The target is a chloramphenicol phosphotransferase from Alphaproteobacteria, or possibly one domain of it. The binder is a helical minibinder of 88 residues.

Target sequence: MSAKVITVNGTSSVGKSSTIKALQSITSDPFMHVKFDAFLEMLPTSMFGHPDGIDFETVQIDGKPSVTIEMGKNMLNALRGMRSAVAALASEGNNQIVDDVMLGATNQQHYRKVMSDAEIQFVGLFAPLEILEQREKSRGDRQIGLARWQYDRVHAGVDYDLEIDTSAFSPNECARKIAEYFGLG

Starting binder: NKRKLDNVLHFVNMIVGRRDGSEESYERLRQFLRDHGLDEDELRDIKRAVEELHEQARRDGHEENAAIFERVLEILQERIEEVRRENQ

Predicted structure:
Amino acid sequence: MSAKVITVNGTSSVGKSSTIKALQSITSDPFMHVKFDAFLEMLPTSMFGHPDGIDFETVQIDGKPSVTIEMGKNMLNALRGMRSAVAALASEGNNQIVDDVMLGATNQQHYRKVMSDAEIQFVGLFAPLEILEQREKSRGDRQIGLARWQYDRVHAGVDYDLEIDTSAFSPNECARKIAEYFGLG
Amino acid sequence: NKRKLDNVLHFVNMIVGRRDGSEESYERLRQFLRDHGLDEDELRDIKRAVEELHEQARRDGHEENAAIFERVLEILQERIEEVRRENQ
């Protein structure tokens, strides 16, 4: 029986981490939490604010802050490496929940390529932009404007097995929906 | 520059989001500040922005976040003093 790999994709502040922590607590078998942010943090600090790494800039869109993200070759290589590492972990029997900020269908296509001999499922988490921006402000642990830039980008062309509105459901409810849908616990 | 500020704030918020406040994370912040060639005025602008985040965390009752921001403020002040000495 192959390892189970569930991707959870969505914008900053949509509730990915909360949902995944709740999901880990209710699955019958253990699931690793594999994080986009962990791979970003593996790069040397010199790659932050660098054209070959990752670079952030706040611009104004319709009078609201929007934090652009530009990724250079080293960041793109790290993220392709993350998706390949997910496949390698799966081949060793590790169940995984992958906490991702995909930038459209190309990232999903790469997952499918590296996981061609294994099962991978795609969950999209959604919320209205106004709710996401309210969460950014109230939490204070993310730069304001990340969700606005990501809102139209992270889901573009992605085919989900399951979509959940996190403005309608608590993290525990979202986790139960995922576990029931995929038979995880 | 706004770009420098945005990248530092993103890095600071990554530390807060981890909530572990590890010495490794703080050492990476020190290295980040050195890597970016920030002058004293830029560092003071960043410090003011983090002071606002610290005050917001306290108002919202996020005490663990506030403690991490306090350590970040100490590191920024250390870097400001280093830059002053280098310019003397």

The site spans two stretches of the target: L40 to T58, which runs through helix, loop and strand, and the helices and loop around D141. Each round changes the template, meaning the best design so far, and is compared with it. All structures and binding outcomes here are computational estimates, and none has been measured.

## Round 1: position 11

Q: How does predicted binding shift, if at all, with F to M at position 11?

A: It hardly shifts, so the template stays. In the binder's first helix, F11 rests against the target's T45 and F48, while M11 keeps only F48. A flexible nonpolar side chain apparently serves about as well as the ring.

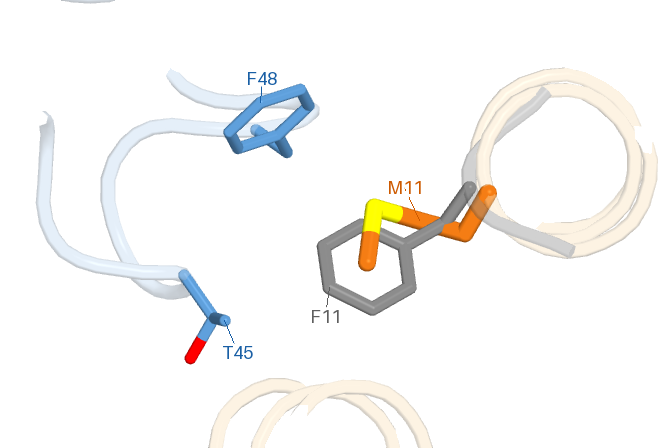
F to M at position 11 beside target T45 and F48, with the old side chain gray, the new one orange and target residues blue. In every panel, a dashed line is a polar contact in that particular model; some don't hold up in repeat predictions, and the text doesn't count them.

## Round 2: position 31

Q: Does Q to H at position 31 affect binding?

A: It doesn't appear to in the model, and the template stays. Both residues, on the second helix, only graze the target's T45, so probably little depends on them.

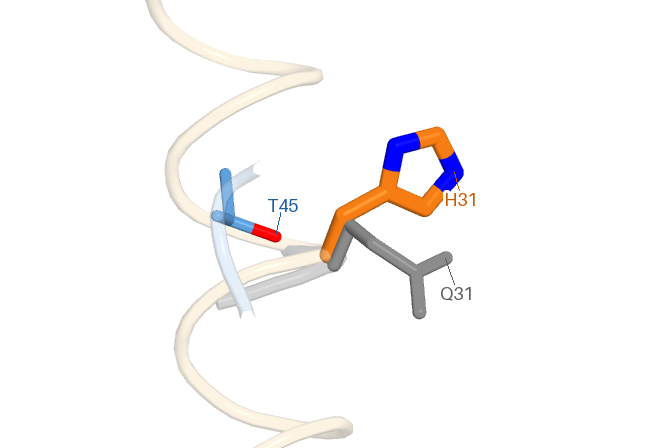
Q to H at position 31, with target T45.

## Round 3: position 18

Q: What would you expect R to F at position 18 to do?

A: Probably weaken binding, so the change is dropped. R18, on the first helix, forms a salt bridge with the target's E41. The variant cannot be placed reliably, but an uncharged ring could not preserve that pairing.

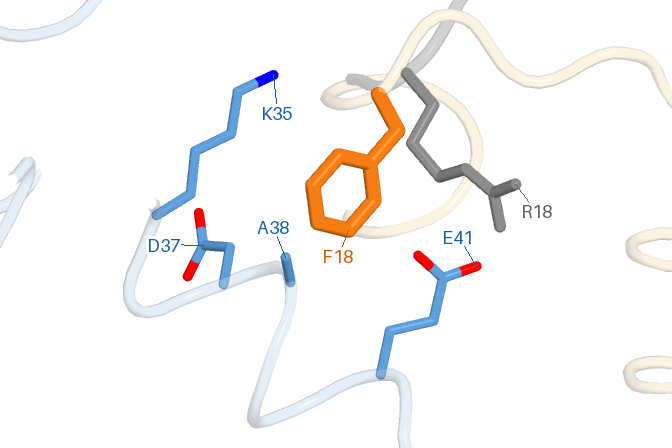
R to F at position 18, with target K35, D37, A38 and E41.

## Round 4: position 32

Q: Which way, if any, does F to Q at position 32 move binding?

A: Predicted binding moves downward, and F stays. From the second helix, F32 lies against the target's T45 and F48. The variant's placement is uncertain, though a polar amide plausibly suits this patch less well.

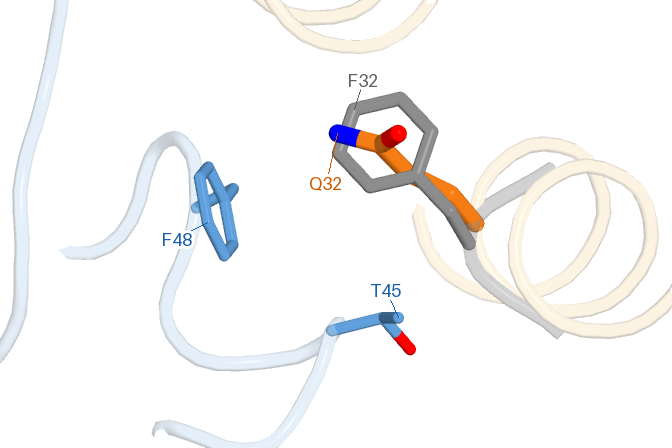
F to Q at position 32, with target T45 and F48.

## Round 5: position 6

Q: Does D to E at position 6 make a difference?

A: It seems to: modelled binding weakens, and D stays. D6, early in the first helix, sits against the target's E57 and T58 and hydrogen-bonds to Q143 and to both backbone and side chain of T58. The variant yields no dependable structure. Since E keeps the charge, its extra length may be the problem.

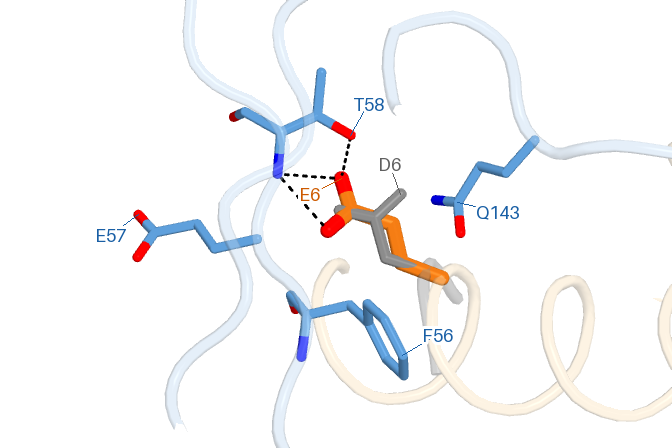
D to E at position 6, with target F56, E57, T58 and Q143.

## Round 6: position 13

Q: What should we expect from N to H at position 13?

A: Probably stronger binding, making this the new template. N13, on the first helix, contacts the target's D141 and R142, and H13 also reaches Q143. The ring may cover this loop more fully. Binder H62 and N65 gain hydrogen bonds to the backbone of target S138 and R139, respectively, while D6 now bonds to Q143 through backbone.

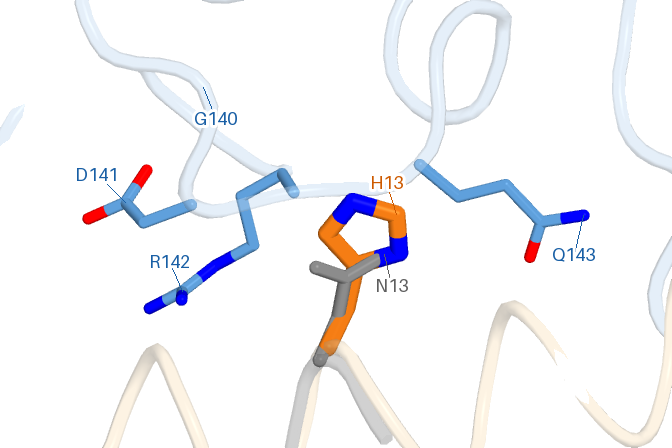
N to H at position 13, with target G140, D141, R142 and Q143.

## Round 7: position 6

Q: How does binding respond to D to N at position 6?

A: It shifts sharply downward in the prediction, so D stays. N6 still hydrogen-bonds to the target's T58 but loses the T58 backbone, E57 and Q143. Binder K2 also lets go of T58. N is about the size of D, which suggests that the charged carboxylate matters too.

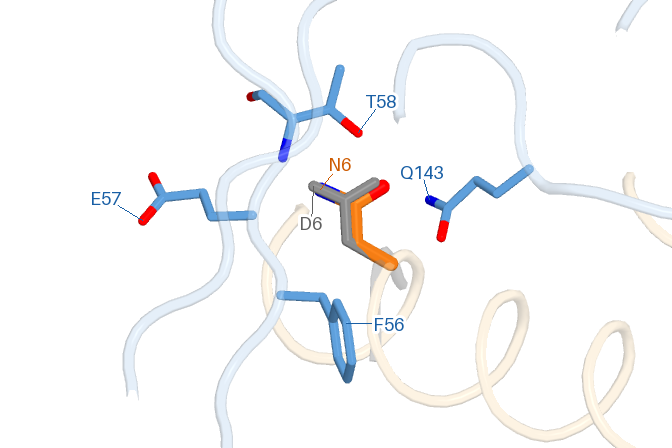
D to N at position 6, with target F56, E57, T58 and Q143.

## Round 8: position 6

Q: Does D to Y at position 6 affect binding?

A: It seems to: computed binding weakens greatly, and the template stands. Y6 lies against the target's E57 and T58 but makes none of the hydrogen bonds of D6. Surface contact alone appears to be a poor substitute.

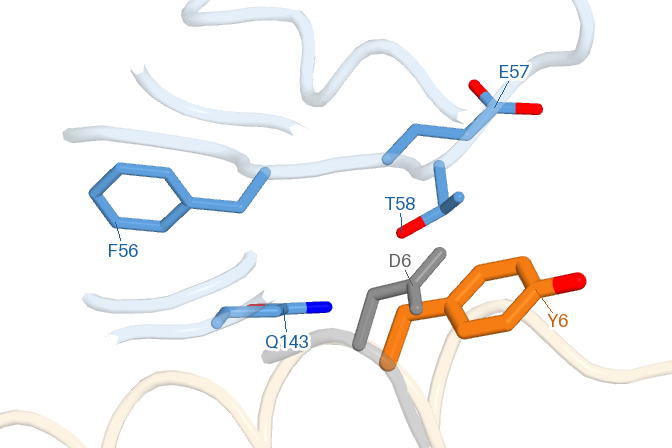
D to Y at position 6, with target F56, E57, T58 and Q143.

## Round 9: position 6

Q: What is D to F at position 6 likely to do?

A: It is expected to weaken binding severely, and is discarded. No trustworthy arrangement emerges, but the F side chain cannot hydrogen-bond to the target's T58 as D does.

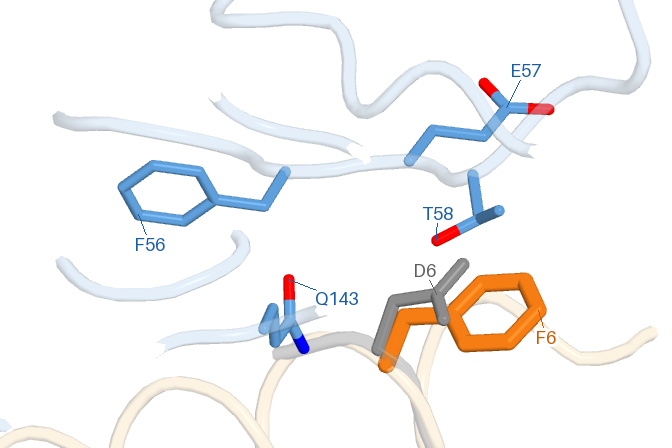
D to F at position 6, with target F56, E57, T58 and Q143.

## Round 10: positions 3, 6 and 62

Q: How does binding shift with R to M at position 3, D to L at position 6 and H to Y at position 62 together?

A: Predicted binding falls steeply, and none is kept. In the template, R3 forms salt bridges with the target's D55 and E57, D6 holds T58, and the loop residue H62 bonds to the S138 backbone. With no reliable structure and several changes at once, this round cannot assign blame.

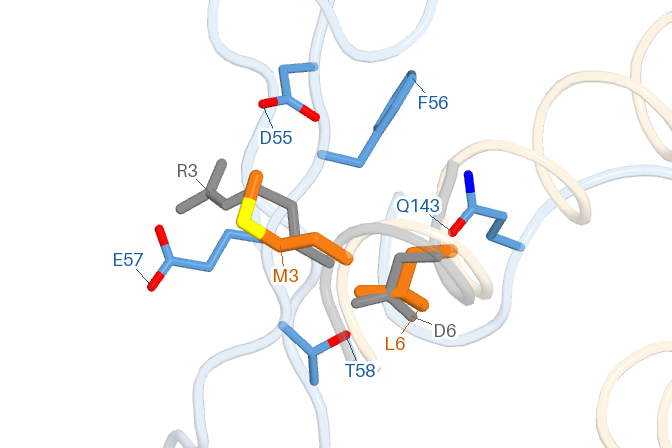
D to L at position 6 and R to M at position 3, with target D55, F56, E57, T58 and Q143.

## Round 11: position 6

Q: Does D to L at position 6 matter on its own?

A: It seems to: modelled binding is far weaker, so D stays. The placement is again uncertain, but L has no polar group to offer the target's T58. This change alone could account for the previous round's drop.

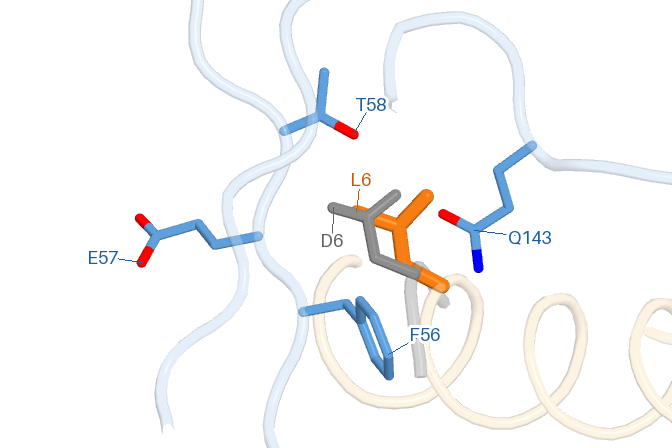
D to L at position 6, with target F56, E57, T58 and Q143.

## Round 12: position 36

Q: What would you expect of H to L at position 36?

A: Probably stronger binding, and L joins the template. H36, on the second helix, hydrogen-bonds to the backbone of the target's F48, whereas L36 only brushes that residue. Binder H10 gains contact with target L146, but the contacts do not clearly explain the improvement.

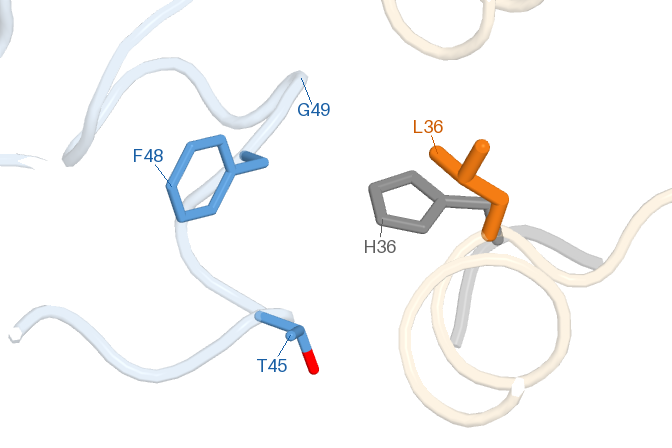
H to L at position 36, with target T45, F48 and G49.

## Round 13: positions 17, 25 and 32

Q: How does binding shift with G to S at position 17, S to A at position 25 and F to L at position 32?

A: It shifts upward in the prediction, and all three enter the template. G17 scarcely meets the target's D141 and R142, while S17 settles against R142. Position 25 makes no lasting target contact either way. L32 keeps T45 and F48, consistent with a nonpolar preference there, and binder N7 gains a bond to the target's G49 backbone. No single change can be credited.

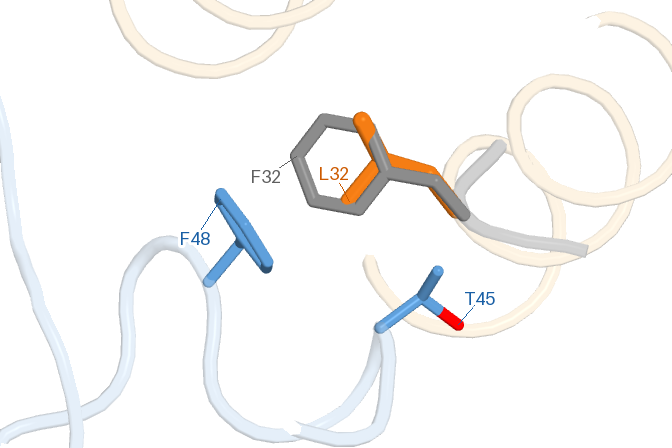
F to L at position 32, with target T45 and F48.

## Round 14: position 28

Q: Does R to M at position 28 affect binding?

A: It seems to: predicted binding weakens, so R stays. Both second-helix residues touch the target's T45, but only R28 hydrogen-bonds to the backbone of E41 and L43. Losing those bonds is the likely cost.

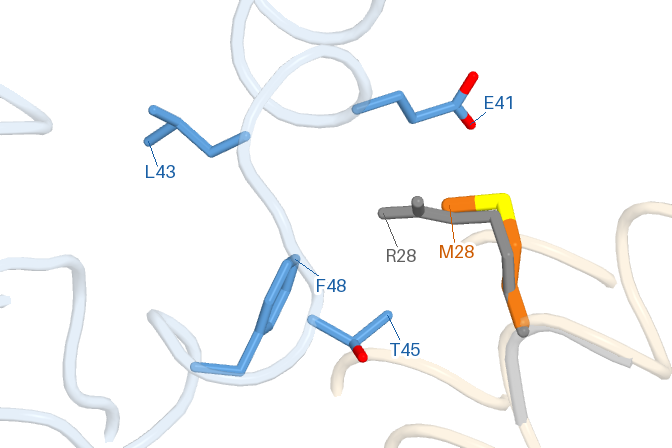
R to M at position 28, with target E41, L43, T45 and F48.

## Round 15: position 6

Q: What might D to Q at position 6 do?

A: It is predicted to weaken binding greatly, and is dropped. Q6 retains hydrogen bonds to the target's T58 and Q143 but loses E57 and the T58 backbone. Longer and uncharged, it probably cannot reproduce the fit of D.

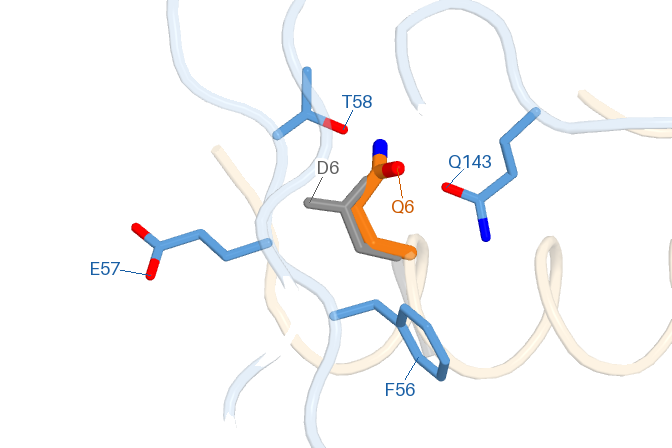
D to Q at position 6, with target F56, E57, T58 and Q143.

## Round 16: position 63

Q: Does binding shift with E to H at position 63?

A: Not appreciably in the model, so the template stays. Neither residue, on the fourth helix, keeps steady contact with the target.

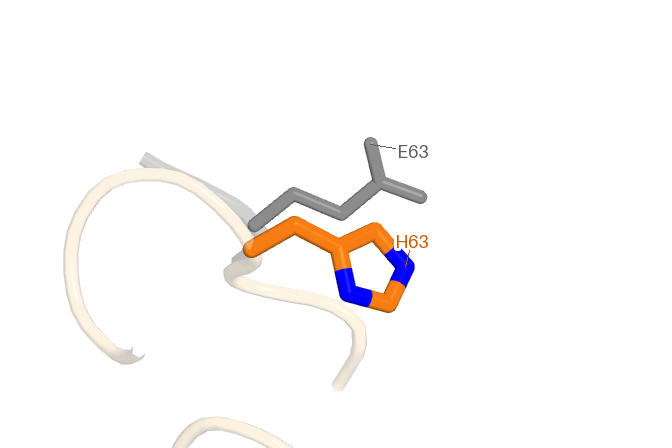
E to H at position 63, with no target residue close enough to draw.

## The resulting design

The best design comes from round 13 and carries H13, S17, A25, L32 and L36. It is predicted to bind far better than the start, with a confidently modelled interface.

Final binder: NKRKLDNVLHFVHMIVSRRDGSEEAYERLRQLLRDLGLDEDELRDIKRAVEELHEQARRDGHEENAAIFERVLEILQERIEEVRRENQ

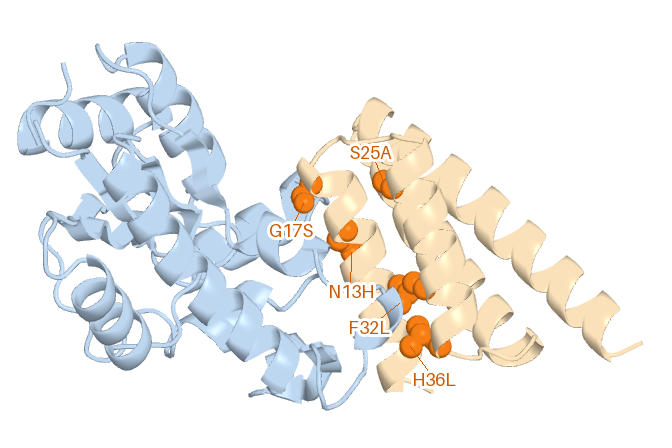
The final complex, with the target pale blue, the binder pale orange and side chains that differ from the start as orange spheres.

## What this target wants

The predictions favor a short, acidic D at binder position 6, hydrogen-bonded to the target's T58. Every replacement tried, whether longer, neutral, aliphatic or aromatic, fares worse. They also favor R18 paired with target E41, R28 reaching the E41 and L43 backbone, and H13 against the D141 to Q143 loop.

Near target T45 and F48, the predictions favor nonpolar side chains: F or M at binder position 11, F or L at 32, and L over H at 36. Binder R3, N7, H10, M14 and D35 also carry the modelled interface, though none is tested alone. Avoid replacing D6, trading R18 or R28 for a nonpolar residue, or putting a polar amide at position 32.